# Reading substitutions in a minibinder for a redoxin domain protein

The target is a redoxin domain protein from Desulfovibrionales.

Target sequence: MNFLKTFVLLLLLSFLPSNALSQDIHKAGIHDFKNIVESNKGKVLIINFWATWCSPCVKEFPGLMNMRQEFSEDELTIIGISMDYGMRPVENFVKLNKVNFPILLDDESIGSMLDIKSIPRTLIYNRAGEKILDHLGFISEESFRHVIERLLKMP

Starting minibinder: MKWDNEEVKRKVEEWLEELKRNGVKEYEVEEEEEYLRVRAITYEGEIEEYRLEVALEMILAKKWNGKKFMTVKLIKLK

Co-folded model of the target and the binder:
Amino acid sequence: MNFLKTFVLLLLLSFLPSNALSQDIHKAGIHDFKNIVESNKGKVLIINFWATWCSPCVKEFPGLMNMRQEFSEDELTIIGISMDYGMRPVENFVKLNKVNFPILLDDESIGSMLDIKSIPRTLIYNRAGEKILDHLGFISEESFRHVIERLLKMP
Amino acid sequence: MKWDNEEVKRKVEEWLEELKRNGVKEYEVEEEEEYLRVRAITYEGEIEEYRLEVALEMILAKKWNGKKFMTVKLIKLK
């Protein structure tokens, strides 16, 4: 009986990469927004309004991508909603930067409903589906982590 | 009482200095039951209203936009 071969095989199986690439960008409207909020109850939910032409928005993305990697899909959902006027700039940005969380393009109805006049704007919901932050402006990675950790520890 | 904490006071003072650097000429601070109210006037003569709230082991600085208070600064407490 060769325990070393069995041990090596188990280690190789445990080394499987687990990557979920969100490559397809879809348009989203008010119905999609409401479904996102409702269907993510039980998790911390971050909805980030951004655009490819918005420098402080783009500067937030590394921190958001790190949060996506640091917290499990059962704990955290991050959705980026682009305010760009066309799909192609968003697709190019997502591909070039290997964005690791879902990106949607607003069909103009979500931005109108929320009266979005400035970006970045970030909505954060607790696990009960309550909006606890409606933030205008840049959020650091440290601040994202702190908020997520606090919300996950609350009953 | 939360506003009497030395670290909280220091962070609030730092934020108030930031307001002045960003065009606020003068401000008044008033402690309310659940928050600090900050009323400011800019060099351009605009009146701005803020609320500082302690939540999530942070100070949340919220600004009135004509319809609601929106968070505009997250201040981490050690």

All structures and binding effects described here come from computer prediction, and none from laboratory measurement.

## Strand and loop contacts

Q: Suppose someone swaps V54I+E57D+T71L into the starting design, our parent. Would that be an upgrade for binding?

A: No, a large predicted downgrade, with no reliable bound structure. In the parent, binder T71 in strand 5 pairs its backbone with target D134 and L136 and rests against H135, while loop residue E57 forms a salt bridge with target R150. Binder V54 makes no lasting contact. Leucine may disturb the strand pairing, or the shorter aspartate may reach poorly, but these effects cannot be separated.

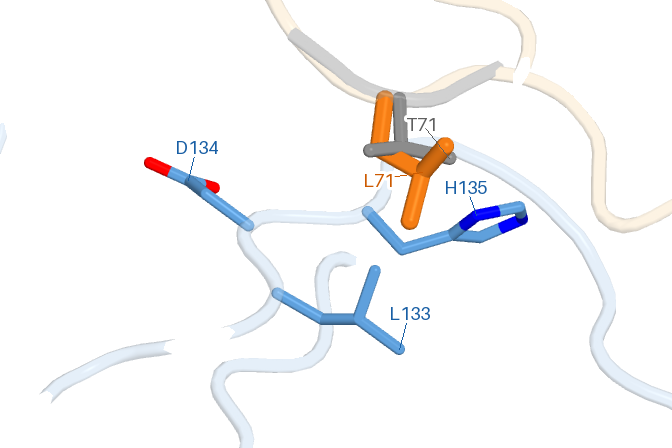
T71L by target L133, D134 and H135, with the mutant overlaid on the parent's pose, the old side chain gray, the new one orange and target residues blue. In every panel, a dashed line is a polar contact in that particular model; the discussion ignores those that don't recur across predictions.

Q: Does E57G+M58L+K76P improve binding, or is it a liability?

A: It is a predicted liability. Binder G57 gains a backbone hydrogen bond to target H146 but gives up the R150 salt bridge. In strand 4, L58 still touches target H146 but loses V147. In strand 5, P76 loses lysine's salt bridge to target E142 and its packing on H146. Each loss thins the grip on the target's helix.

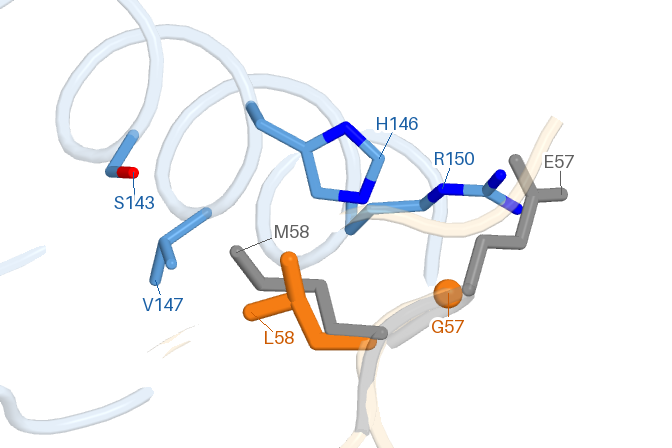
M58L and E57G with target S143, H146, V147 and R150.

## Around binder position 70

Q: Can you say whether M70L raises binding?

A: It does, in the prediction, and this mutant becomes the parent. Binder M70, in strand 5, lies against target R121 and D134. Leucine keeps both and also reaches target L136. Its branched, less flexible side chain probably fits this patch of the target's sheet more snugly.

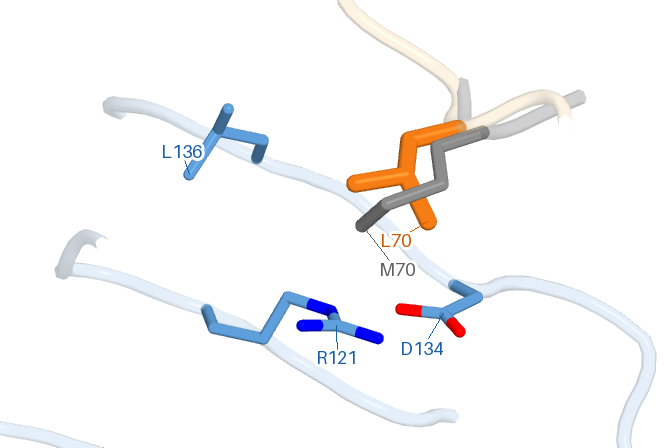
M70L with target R121, D134 and L136.

Q: Would Y43N+L70M+K76P help or hurt the interaction with the target?

A: It is predicted to hurt. Binder position 43 stays off the interface, methionine at 70 loses target L136, and P76 drops the bridge to target E142 and only grazes H146. A new backbone hydrogen bond from binder E57 to target H146 apparently does not compensate.

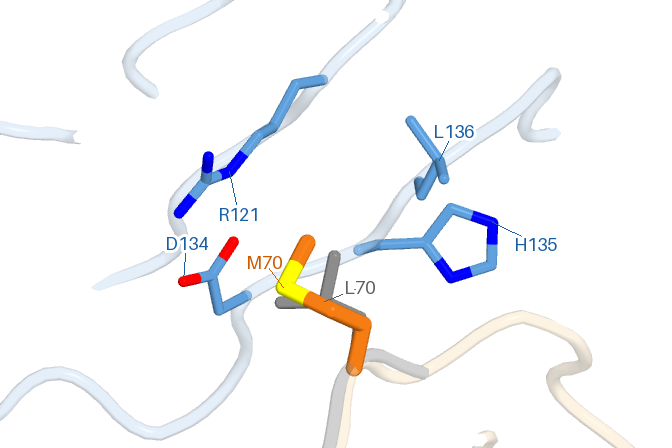
L70M with target R121, D134, H135 and L136.

Q: Is L70M+T71Q something I'd regret ordering, binding-wise?

A: Probably, since predicted binding gets much worse. Binder Q71 hydrogen-bonds to target H135 and keeps its backbone pairing with L136, but loses the pairing with D134 and the packing on L133. Binder L56 also slips off target L151. M70 retains leucine's contacts here, so frayed strand pairing is a plausible cause. Threonine, branched next to the backbone, generally favors a strand more than glutamine does.

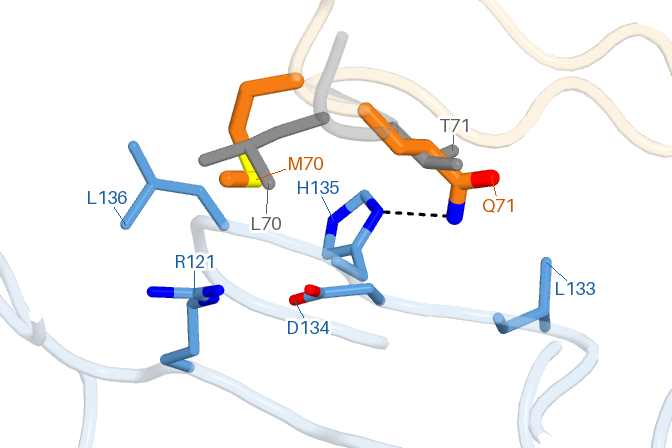
T71Q and L70M with target R121, L133, D134, H135 and L136.

Q: What is L70M+K76P likely to do to binding?

A: Likely diminish it. Binder P76 leaves target E142 and H146, and proline, lacking a backbone NH, is awkward in a strand. Methionine at 70 again reaches target L136, so that contact alone cannot explain leucine's earlier advantage. Both substitutions may contribute.

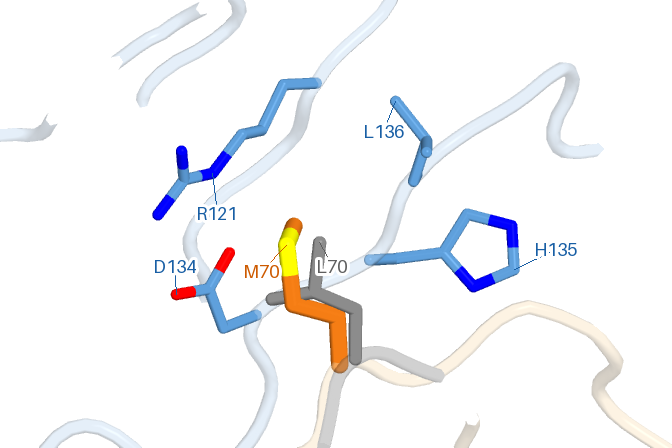
L70M with target R121, D134, H135 and L136.

## Along the target's helix

Q: Suppose someone swaps in L56E+K73R+K76P. Would that be an upgrade?

A: No, a steep predicted downgrade, and the complex cannot be modelled with confidence. Binder L56, in a loop, normally lies against target R150 and L151 while its backbone hydrogen-bonds to H146. Glutamate would put a charge on that partly oily surface, which may be costly even beside an arginine. Binder K73 only brushes target H135, but proline at 76 is another suspect.

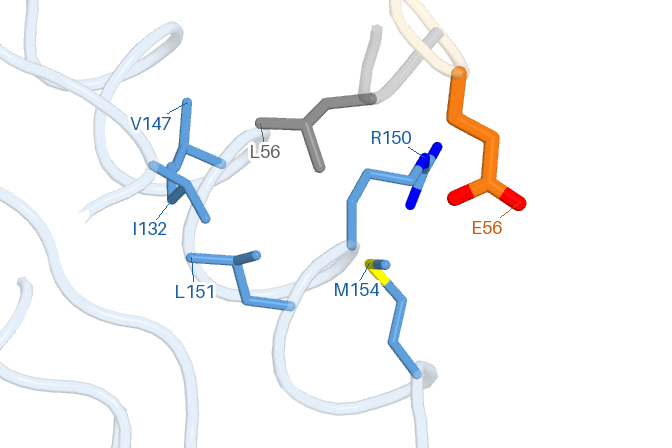
L56E overlaid on the parent's pose, by target V147, R150, L151 and M154.

Q: Does L56D+M58Y+L70G improve binding, or is it a liability?

A: It is a severe predicted liability, leaving no trustworthy pose. Aspartate replaces the leucine against target L151, a bulky tyrosine replaces the flexible methionine on target H146 and V147, and glycine removes the side chain covering target R121, D134 and L136. Any of these could spoil the hydrophobic fit.

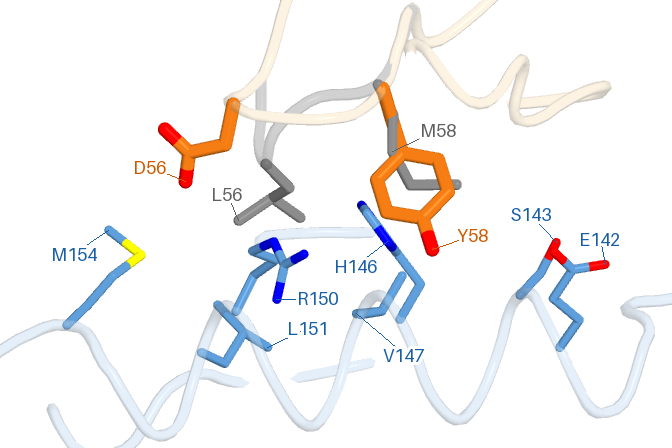
L56D and M58Y overlaid on the parent's pose, by target H146, V147, R150 and L151.

Q: Can you say whether I47E+N65S+K76I raises binding?

A: It does, according to the model, and all three substitutions pass into the new parent. Binder I76 gives up the salt bridge to target E142 and instead packs against both E142 and H146. Isoleucine suits a strand, and an exposed salt bridge is often worth little. Binder positions 47 and 65 have no steady target contact before or after, though indirect contributions remain possible.

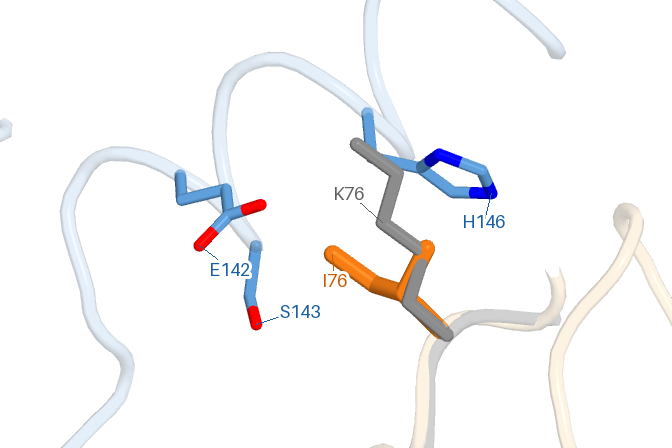
K76I with target E142, S143 and H146.

## Across the target's sheet

Q: Would E57D+L60V+K68R help or hurt the interaction?

A: The prediction is that it hurts. Binder D57 keeps the salt bridge to target R150 but loses packing there and the backbone bond to H146. The smaller V60, in strand 4, scarcely reaches target L133. Loop residue R68 bridges to target D115 instead of D134 and remains near the positive R121. Binder T71 also loses its hydrogen bond to target H135, and L74 loses I139, suggesting a generally looser fit.

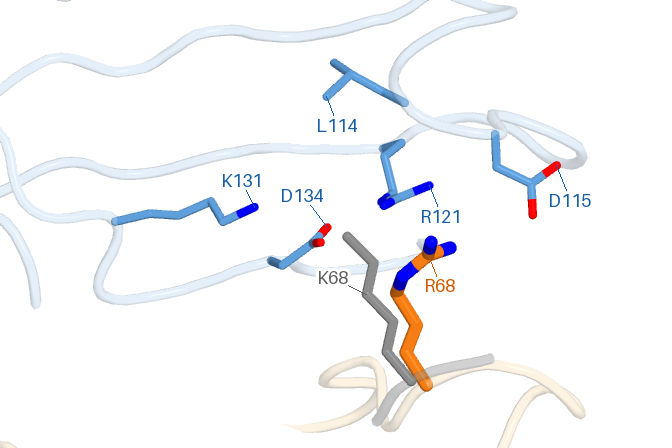
K68R with target D115, R121, K131 and D134.

Q: Is T71W+L74T+K78Y something I'd regret ordering?

A: Probably: predicted binding falls sharply, and no dependable complex emerges. Tryptophan may be too large where binder T71 pairs with the target's strand. Threonine at 74 offers less oily surface than the leucine that covers target L133, H135 and I139. The binder's terminal K78 has no stable contact to lose.

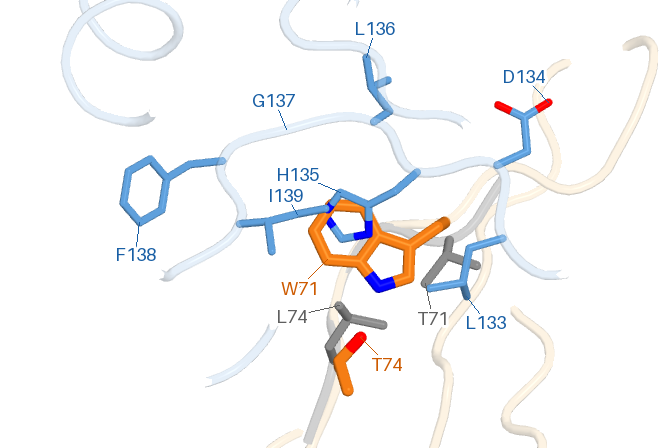
T71W and L74T overlaid on the parent's pose, by target L133 through I139.

Q: What is L70Q+I76Q likely to do to binding?

A: Likely diminish it greatly. Binder Q70 only skims target R121, D134 and L136, where leucine packs. Q76 stays on target H146 and trades packing on E142 for a hydrogen bond to its backbone. That bond seems a poor exchange for the nonpolar contact lost across the two positions.

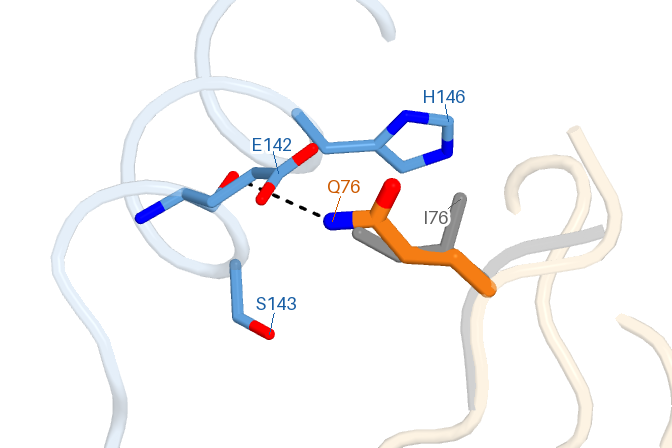
I76Q with target E142, S143 and H146.

## The binder's loops

Q: Suppose someone swaps in L56Q alone. Would that be an upgrade?

A: No, a major predicted downgrade, with no convincing bound pose. This substitution by itself shows how much depends on the binder leucine beside target R150 and L151. Glutamine is uncharged and similar in size, so the site probably needs a hydrophobic side chain. That reading also fits the mutants carrying glutamate or aspartate here.

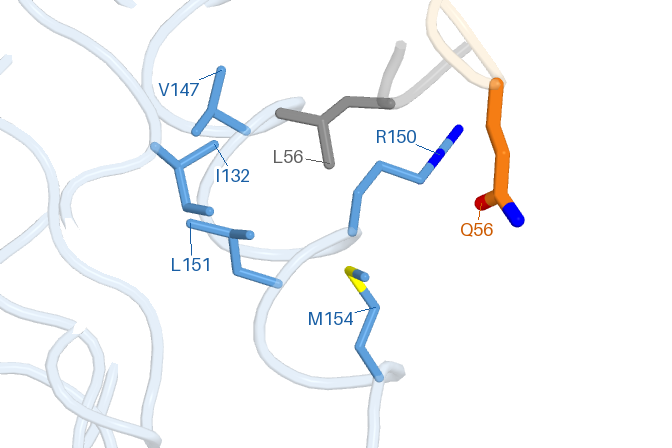
L56Q overlaid on the parent's pose, by target V147, R150, L151 and M154.

Q: Does W15F+K68A improve binding, or is it a liability?

A: It improves predicted binding, and both substitutions join the parent. Binder K68 bridges to target D134 but also sits near the positive R121 and K131. Alanine drops all of these interactions, and relief of repulsion may outweigh the lost bridge. Position 15, in the binder's first helix, makes no steady contact either way, but its share of the gain is unknown.

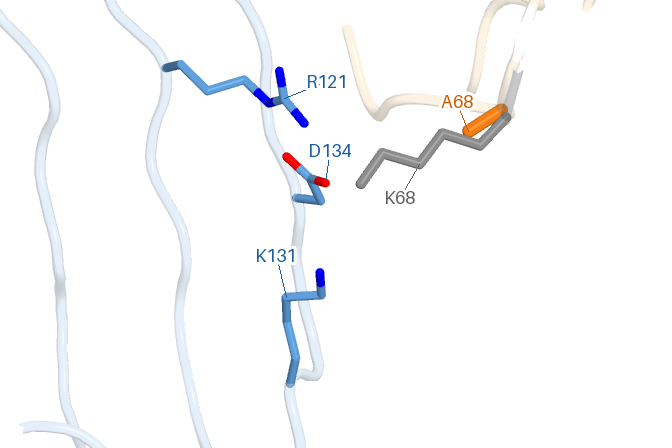
K68A with target R121, K131 and D134.

Q: Can you say whether E57S+K67G+K73E raises binding?

A: It doesn't; it lowers predicted binding. Binder S57 loses the bridge to target R150 and the backbone bond to H146, hardly touching either. G67 loses lysine's packing and salt bridge with target D115, although it also escapes the like charge of K117. Position 73 remains marginal at target H135. These loop bridges seem more useful than the one at 68.

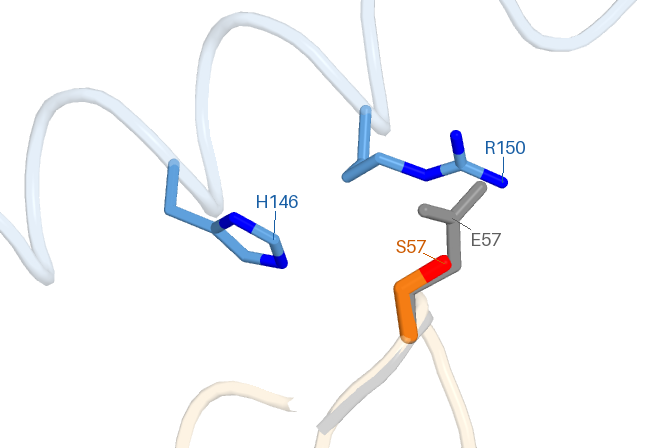
E57S with target H146 and R150.

## Along the binder's strand 5

Q: Would L70M+T71L+I76P help or hurt the interaction?

A: It is expected to hurt badly, and the model finds no credible pose. The mutant undoes the favored leucine at 70, replaces the threonine paired with target D134 and L136, and puts proline where isoleucine covers target E142 and H146. Together these may disrupt the whole strand.

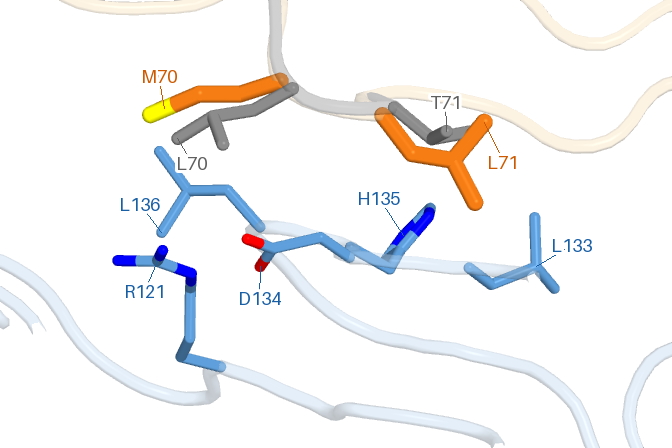
T71L and L70M overlaid on the parent's pose, by target R121 and L133 through L136.

Q: Is E57H+L70Q+I76V something I'd regret ordering?

A: Probably, as predicted binding is far weaker and the placement is uncertain. Histidine cannot supply glutamate's negative charge to target R150, glutamine brings a polar group to the patch by target L136, and valine shortens the reach toward target E142 and H146. Both mutants containing L70Q fare very poorly, though neither tests it alone.

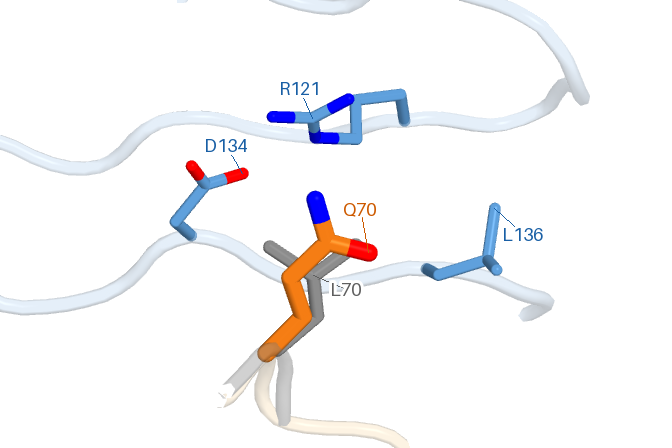
L70Q overlaid on the parent's pose, by target R121, D134 and L136.

Q: What is L56Q+K73L+I76F likely to do to binding?

A: Likely diminish it severely, with no well-defined complex. L56Q, which removes the leucine against target R150, is enough to do this in an earlier parent. The result therefore says little about leucine at 73 near target H135, or phenylalanine at 76 near target E142 and H146.

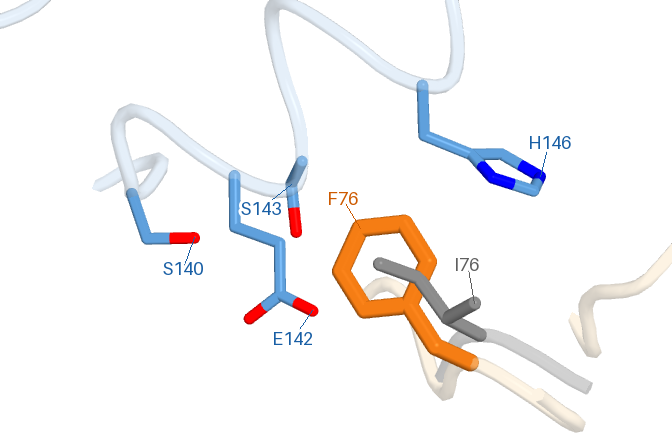
I76F overlaid on the parent's pose, by target S140, E142, S143 and H146.

## What this target wants from a binder

The best design carries W15F+I47E+N65S+K68A+M70L+K76I. It has a confidently modelled interface and is predicted to bind far better than the start.

Final sequence: MKWDNEEVKRKVEEFLEELKRNGVKEYEVEEEEEYLRVRAITYEGEEEEYRLEVALEMILAKKWSGKAFLTVKLIILK

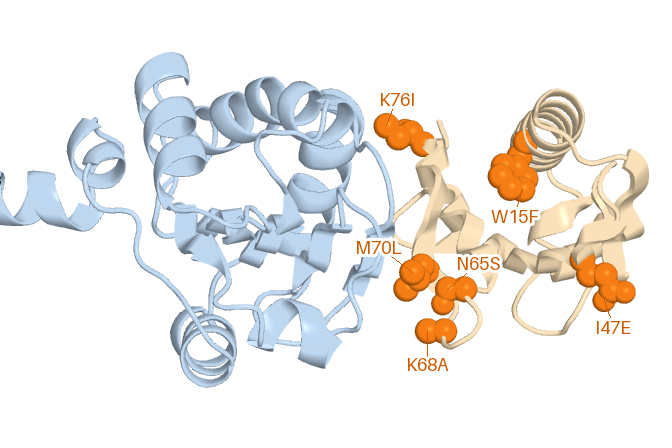
The whole final complex, with the target pale blue, the binder pale orange and side chains that differ from the start as orange spheres.

On the target's sheet, the predictions favor backbone pairing with D134 and L136 through a compact, strand-friendly threonine at binder position 71. Around it they favor nonpolar cover: binder L70 over target R121, D134 and L136, binder L60 on target L133, and binder L74 on target L133, H135, I139 and S143.

On the target's helix, they favor binder L56 against R150, with M58 on H146 and V147, and I76 on E142 and H146. The favored charges are binder E57 facing target R150 and binder K67 facing target D115, while a small neutral residue appears to suit position 68.

The predictions argue against polar side chains at binder positions 56 and 70, larger residues at 71, proline at 76, and positive charge near target R121 and K131. Only the preferences for leucine over glutamine at 56 and over methionine at 70 rest on single substitutions; the others are inferred from combined mutants and modelled contacts.